The target was the TRAM domain of the ribosomal protein uS12 methylthiotransferase RimO from Rhodopseudomonas palustris.

Target sequence: KRKVGTRQQVIIDEAGPNGAKGRSKADAPQIDGHVYLSSRRPLRVGELVTAKIDRADAYDLHGTVAG

Starting antibody Fv, numbered sequentially along each chain: VH: QVQLVQSGAEVKKPGASVKVSCKAFGYLSKYASIHWVRQAPGQGLEWVGWIRPDRGLTRYAQKFQGRVTMTRDTSISTAYMELSRLRSDDTAVYYCARQEAPWQKYLDSWGQGTMVTVSS VL: DIQMTQSPSSVSASVGDRVTIACQASQYVSFLLNWYQQRPGKAPQLLIYKADFLQSGVPSRFSGSGSGTDFTLTINSLQPEDFATYYCQQLFDLPATFGGGTKLEIK

Predicted starting complex, target first:
Amino acid sequence: KRKVGTRQQVIIDEAGPNGAKGRSKADAPQIDGHVYLSSRRPLRVGELVTAKIDRADAYDLHGTVAG
Amino acid sequence: QVQLVQSGAEVKKPGASVKVSCKAFGYLSKYASIHWVRQAPGQGLEWVGWIRPDRGLTRYAQKFQGRVTMTRDTSISTAYMELSRLRSDDTAVYYCARQEAPWQKYLDSWGQGTMVTVSS
Amino acid sequence: DIQMTQSPSSVSASVGDRVTIACQASQYVSFLLNWYQQRPGKAPQLLIYKADFLQSGVPSRFSGSGSGTDFTLTINSLQPEDFATYYCQQLFDLPATFGGGTKLEIK
């Protein structure tokens, strides 16, 4: 919840149509939750992106890719 | 691609419950969520709730909280919506719709709808 | 909850006309705004997602625009099959909410 409204650097672990699953660069490695990103542009596995965190649920964060 | 096929029309009396099924044919990602959306005759679309199969998470619109339960049976690729203590204003077509992945924020496949009529 | 206000509620137009439908969110929804088309007696079908991306098979006469809170669906050169009801919908947050719909009728 504390991360909602922040911008995070997110490393892309799995890329799909219109978005990706990743992990925040700032999080400890043992964090079990994922960051799900929506994007207007294709994302690549291993890419580091800046994302705005828009929402959190019980396990995961949701955001959108920013510049 | 996926096809969502819903159970048939139901006629119920006030106070009863209804359980509508939504079976997926074809590929359904382990990430996929099923949304339930209803439409009263001549009215617009109203979100009822959502179930995410891989984590057992549900979220319901506030007006349905306490009256709706969404479940799933992953072994037969089927989602269910049960609405209890029916009232005449629950008369509507109930749709299931797929969100393929958490990052795909749109509903790209819809079931054909299930008419639920609640009358004395 | 994020409320979606759609206008107009109905529009009467002729084949060949250009029609613009507006949708306003009560809160910021980024580009996570979708448009659905519903023909009489049928389930809704996805038309546009991410504000301006056309779903596969949707004719290029349909276009979307907007970001944040204000969005527009435009239909250029209306065809007979376009007379239907159109709904905007945000999925930025839950509950996913729809606009009230715009019924497009033949003049």

Every structure and outcome here reflects a computed prediction of the interface, and none was measured in a lab.

The first mutant, heavy Y31W with heavy W103Y, was expected to make little difference. In CDR-H1, tryptophan gave up the tyrosine's hydrogen bonds to target E14 and K21 and only grazed the surface. In CDR-H3, Y103 kept the packing against target G19, A20 and Y36 and also reached N18 and L37. Losses and gains may have cancelled, and the starting sequence remained the working design.

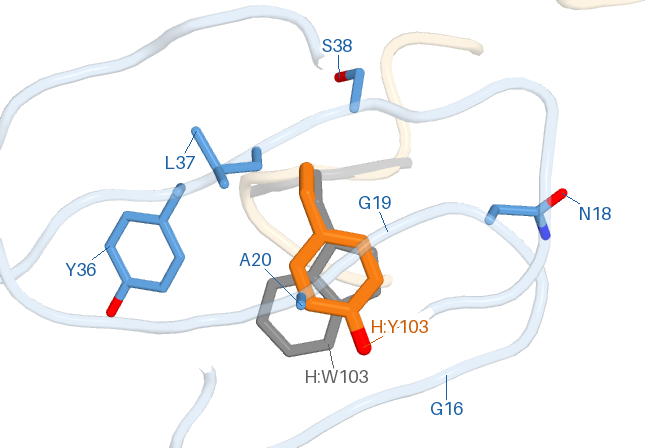
Heavy W103Y near target G19, A20, Y36 and L37, with the old side chain gray, the new one orange and target residues blue. Throughout, dashed lines are the polar contacts of just the one model drawn; a bond that most other predictions lack is treated as absent in the text.

Heavy L57I, light S30N and light F92L together were expected to help slightly. Heavy I57, in CDR-H2, lay against target D57 as well as Y59. Light N30, in CDR-L1, hydrogen-bonded to target T64, which the shorter serine had hardly reached, while light L92 preserved the contact with target D54. Although light F53 came off target R40, all three edits entered the working design.

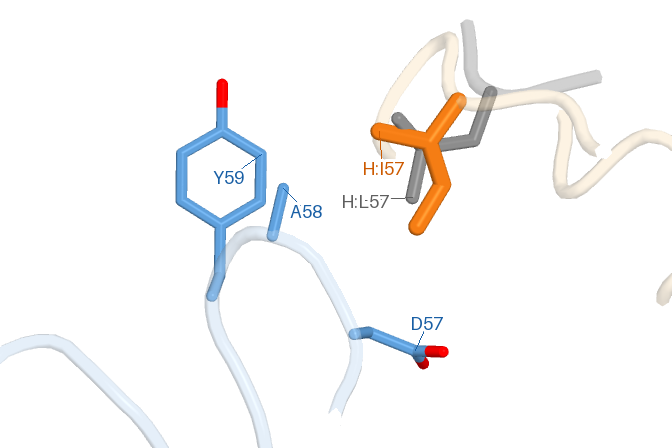
Heavy L57I beside target D57, A58 and Y59.

Pairing heavy K105P with light D93T was expected to hurt. Proline in CDR-H3 rested against target S38 but could not replace the lysine's hydrogen bond to target H62, and it may also have constrained the loop. Light T93, like the aspartate it replaced in the working design, made only glancing contact. Neither edit was kept.

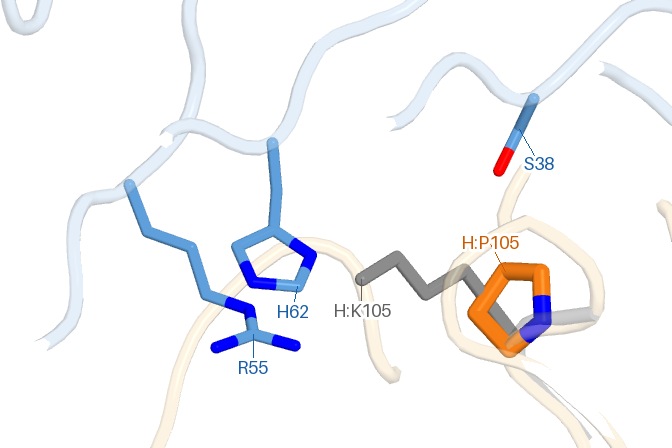
Heavy K105P with target S38, R55 and H62.

The mutant carrying heavy P102W and light F31W was expected to hurt badly. Each tryptophan kept its predecessor's partners: target Y36 for heavy 102, and target S38, S39, R40 and T64 for light 31. Despite some gains in CDR-H3, heavy R55 lost both target Y59 and its salt bridge to target D60, and light L32 left target T64. The extra bulk may have shifted how the antibody sat.

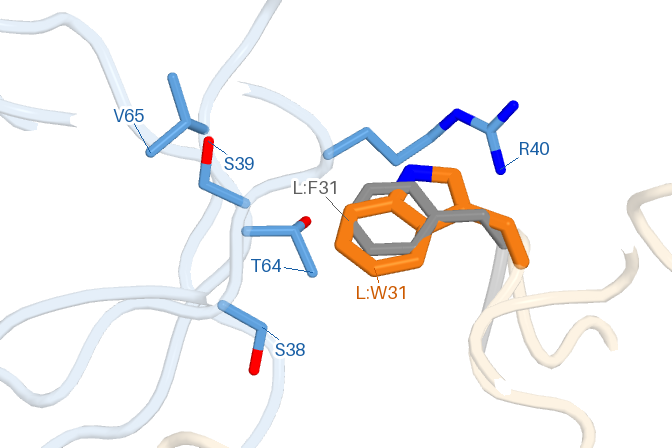
Light F31W against target S38, S39, R40 and T64.

Heavy K105Y, light Y49Q and light K50H were expected to hurt severely as a set. Beforehand, heavy K105 had hydrogen-bonded to target H62, light K50 had bonded to target N18, S39 and R40, and the framework residue light Y49 had brushed target N18. The mutant could not be placed reliably on the target, so no new contacts showed which edit was responsible.

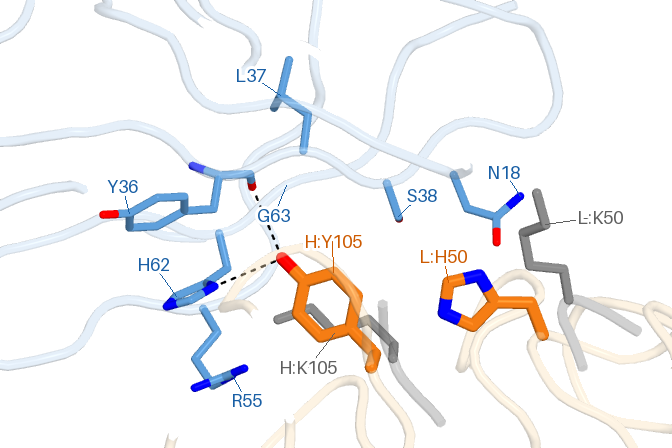
Heavy K105Y and light K50H with target N18, S38, R55 and H62.

A mutant combining heavy Y31E, heavy K105Q and light L32I was expected to help. Heavy E31 replaced the tyrosine's hydrogen bonds to target E14 and K21 with a salt bridge to K21 and a hydrogen bond to target Y36, packing against both. A carboxylate plausibly suited this pairing of a positive charge and a hydroxyl. Heavy Q105 bonded to target S38 instead of H62 and removed a positive charge near target R55, while light I32 kept only target T64. All three edits were carried forward.

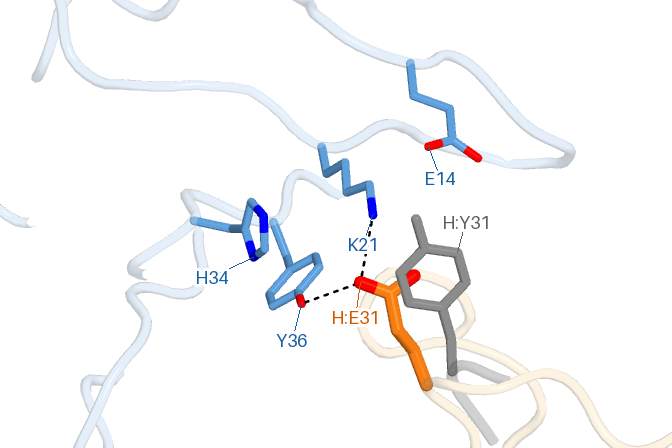
Heavy Y31E among target E14, K21, H34 and Y36.

Heavy K30E with light K50H was expected to help a little. Heavy 30 had no lasting contact with the target in either form. In CDR-L2, histidine kept the backbone hydrogen bond to target R40 but dropped the bonds to target N18 and S39, and light Y49 settled against N18. The contacts offered no clear reason for the gain. Both edits joined the working design.

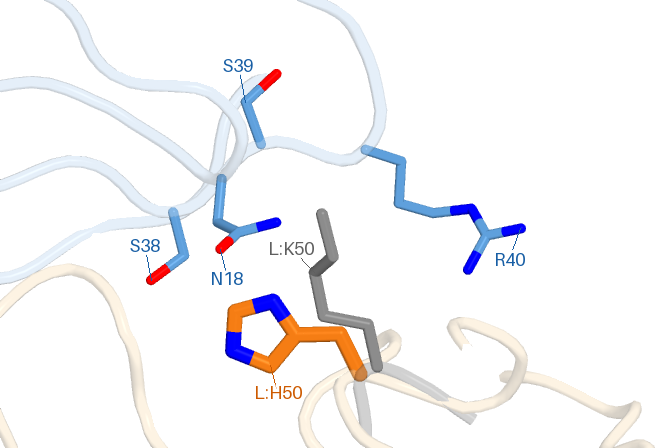
Light K50H near target N18, S38, S39 and R40.

Two reversions, heavy E31Y and light I32L, were expected to hurt. Tyrosine recovered its hydrogen bonds to target E14 and K21 at the cost of the salt bridge. Light L32 still met target T64, but heavy Q105 lost its bond to target S38, and CDR-H2 lost packing against target Y36 and D57. This fitted a preference for glutamate at heavy 31 without isolating it.

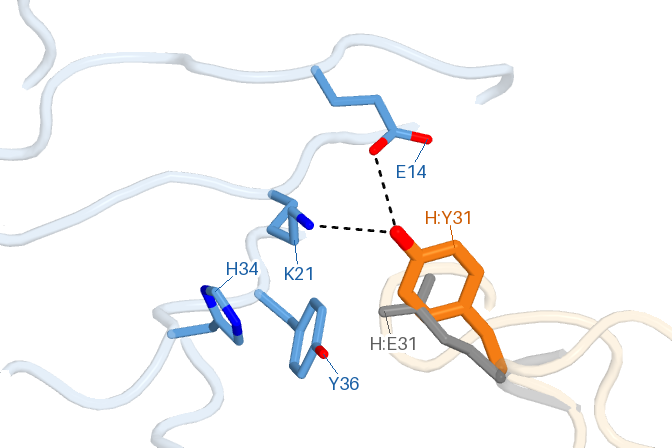
Heavy E31Y with target E14, K21, H34 and Y36.

Introducing heavy R52W, heavy P102W and light F31E was expected to hurt greatly. In the working design, both heavy residues leaned on target Y36, heavy R52 formed a salt bridge with target D60, and light F31 covered target S38 to R40 and T64. No dependable binding arrangement emerged for the mutant, perhaps because several anchoring contacts were disturbed at once.

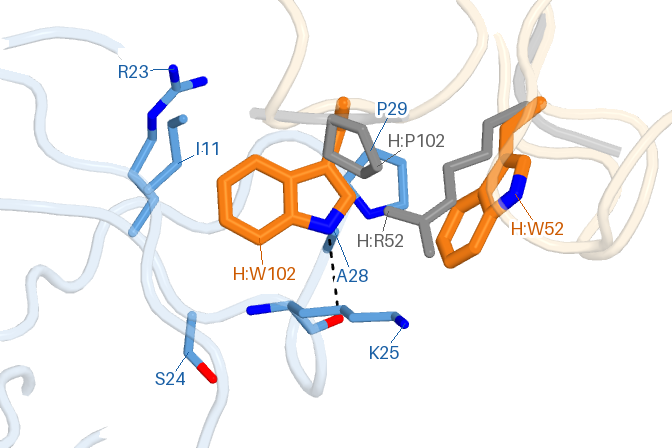
Heavy P102W and R52W, with the old binder laid onto the new pose, near target I11, R23, K25 and P29.

Light H50K with light L92I was expected neither to help nor to hurt. Lysine regained its hydrogen bonds to target N18 and the S39 backbone as light Y49 lost its packing on N18, possibly an even trade. In CDR-L3, isoleucine sat against target D54 as leucine had. The working design stayed unchanged.

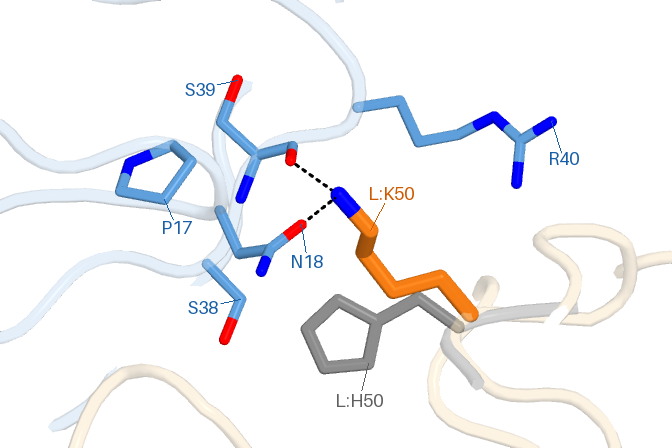
Light H50K beside target N18, S39 and R40.

Together, heavy T58P and light I32L were expected to hurt. Heavy 58 had no consistent target partner before or after, and light 32 stayed on target T64. The differences lay elsewhere: heavy I57 left target D57, heavy Q105 lost target S38, and light L94 lost target R55. Heavy R52 gained a salt bridge to target D57, which apparently did not compensate. Proline may have altered the shape of CDR-H2.

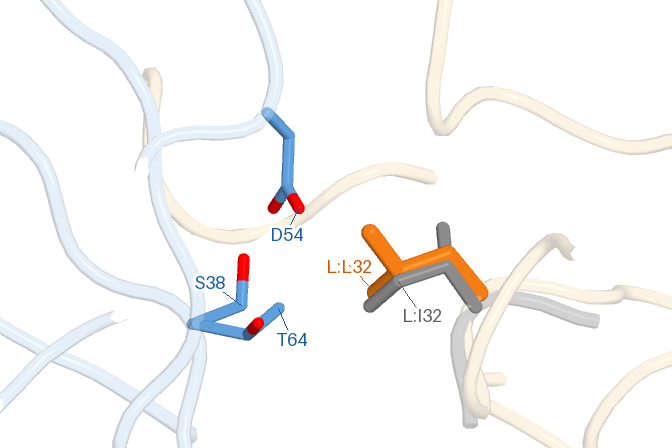
Light I32L near target S38, D54 and T64.

The light F31Y and light Y49T mutant was expected to hurt. Light Y31 made hydrogen bonds to the backbone of target S38 and V65, but of the phenylalanine's packing partners it retained only target R40. The small light T49 gave up both a hydrogen bond and packing with target N18. The added polar contacts seemed not to repay the lost ring packing.

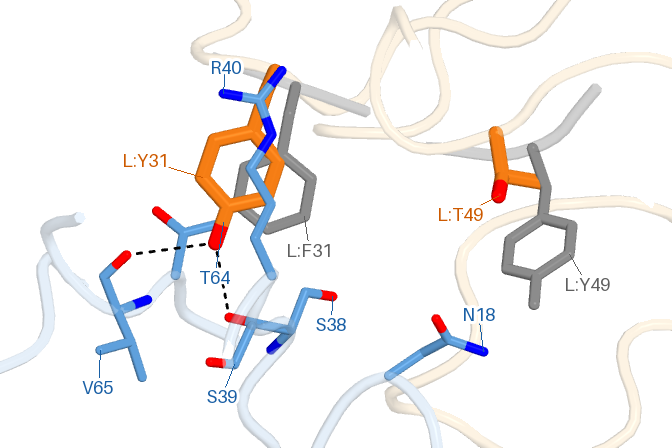
Light F31Y and Y49T with target N18, S38, R40 and V65.

Heavy R55V alongside heavy W103Y was expected to hurt. Valine still touched target Y59 but had no charge to pair with target D32 and D60, and heavy R52 came away from target Y36. Heavy Y103 preserved the tryptophan's contacts and added others. Since W103Y had earlier appeared in a neutral mutant, losing the arginine was the likelier cause.

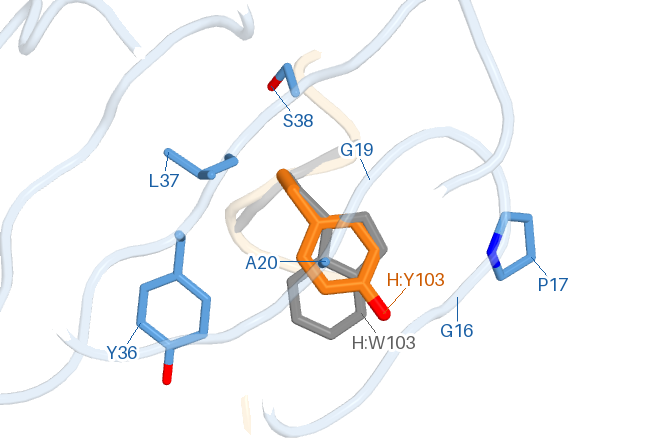
Heavy W103Y against target G16, G19, A20, Y36 and L37.

Combining heavy E31Y with heavy R52L was expected to hurt. Tyrosine packed and hydrogen-bonded around target E14 and K21 but could not form the salt bridge. Leucine made no stable contact where arginine had held target Y36 and D60. Losing charge pairs on both sides of target Y36 was a plausible explanation, though the share of each edit was unknown.

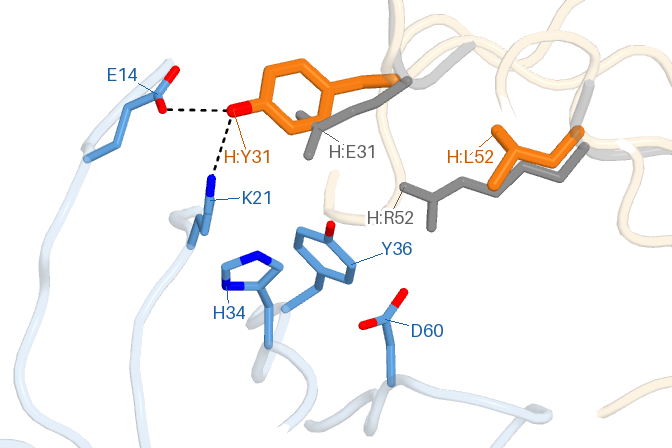
Heavy E31Y and R52L with target E14, K21, Y36 and D60.

Heavy E31D, heavy Y106F and light L92F were expected to hurt in combination. Aspartate kept the negative charge but, one carbon shorter, lost target K21 and scarcely reached target Y36. Without a hydroxyl, heavy F106 could not hydrogen-bond to target N18. Light F92 stayed on target D54 and added a backbone hydrogen bond to target R55, which apparently did not offset those losses.

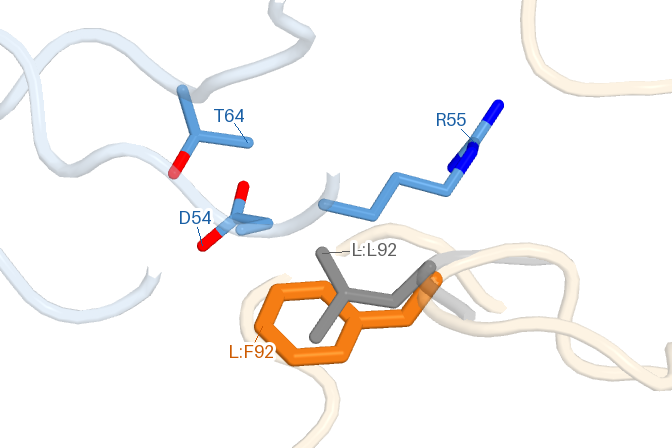
Light L92F beside target D54, R55 and T64.

A mutant with heavy P53L, heavy I57L and light H50K was expected to hurt. Heavy 53 had no persistent target contact either way, but its loop loosened: heavy L57 and R55 no longer lay against target Y59, nor heavy R52 against target Y36. Light K50 made the same exchange around target N18 as in the earlier neutral mutant, which pointed tentatively to the CDR-H2 edits.

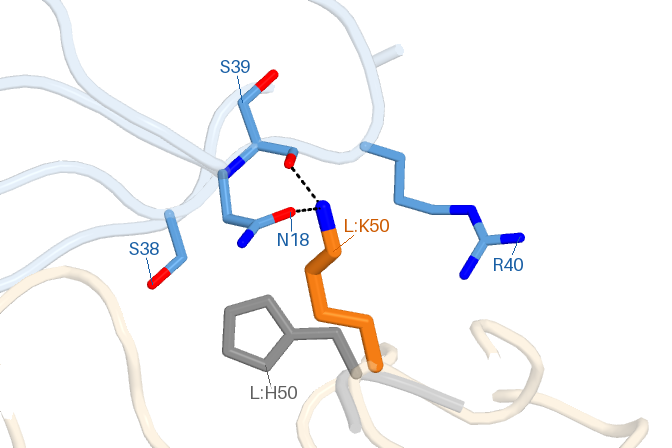
Light H50K with target N18, S38, S39 and R40.

Heavy Q105K with light I32L was expected to help. Lysine traded the glutamine's bond to target S38 for a hydrogen bond and packing with target H62, which may have outweighed the repulsion from nearby target R55. Light L32 stayed against target T64. The earlier I32L mutants had both retained heavy Q105 and lost its bond to target S38, so these two positions may have depended on each other. Both edits were kept.

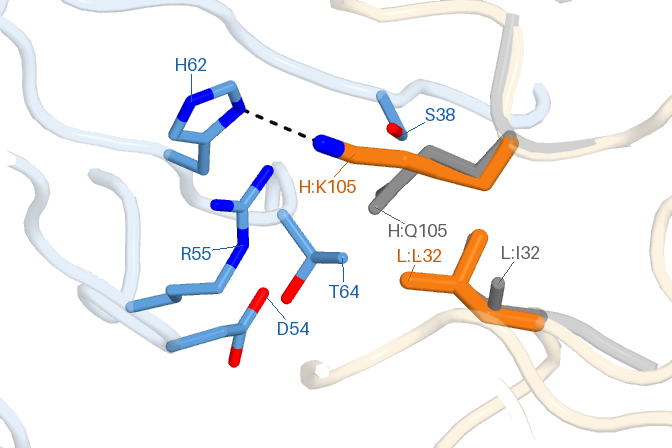
Heavy Q105K and light I32L with target S38, R55, H62 and T64.

That working design was the best overall. It differed from the start by heavy K30E, Y31E and L57I and light S30N, K50H and F92L. Together these edits were expected to help greatly, and the interface was predicted with confidence.

Final design: VH: QVQLVQSGAEVKKPGASVKVSCKAFGYLSEEASIHWVRQAPGQGLEWVGWIRPDRGITRYAQKFQGRVTMTRDTSISTAYMELSRLRSDDTAVYYCARQEAPWQKYLDSWGQGTMVTVSS VL: DIQMTQSPSSVSASVGDRVTIACQASQYVNFLLNWYQQRPGKAPQLLIYHADFLQSGVPSRFSGSGSGTDFTLTINSLQPEDFATYYCQQLLDLPATFGGGTKLEIK

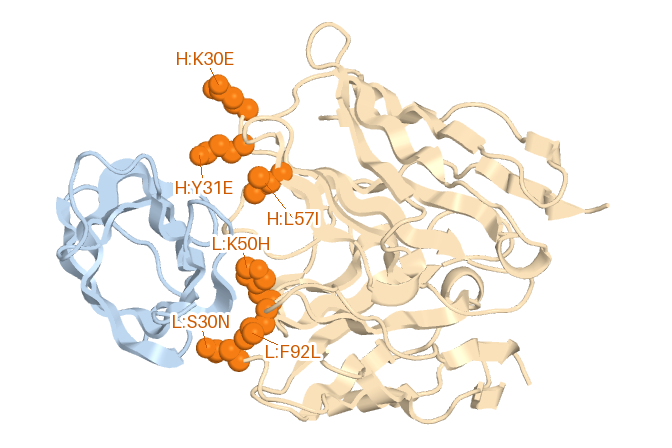
The whole final complex, with the target pale blue, the binder pale orange and side chains that differ from the start as orange spheres.

On the heavy chain, the predictions favored long, charged side chains matched to the target: glutamate at 31 for target K21 and Y36, and arginines at 52 and 55 for target D60, with packing against target Y36 and Y59. Heavy I57 added nonpolar contact with target D57. In CDR-H3 they favored compact P102 against target Y36, an aromatic ring at 103 over target G19 and A20, K105 reaching target H62 when paired with light L32, and the hydroxyl of Y106 for target N18.

On the light chain, they favored phenylalanine at 31 across target S38 to R40, a polar N30 and aliphatic L32 at target T64, and the ring of Y49 against target N18. Light 50 appeared to accept histidine or lysine near target R40, and light 92 leucine or isoleucine against target D54.

The predictions went against mutants that shortened heavy E31 or returned it to tyrosine, removed heavy R52 or R55, put tryptophan at heavy 102, put proline or tyrosine at heavy 105, added or removed proline in CDR-H2, or replaced light F31 or Y49. Because every mutant carried several edits, these preferences for single positions remained inferences.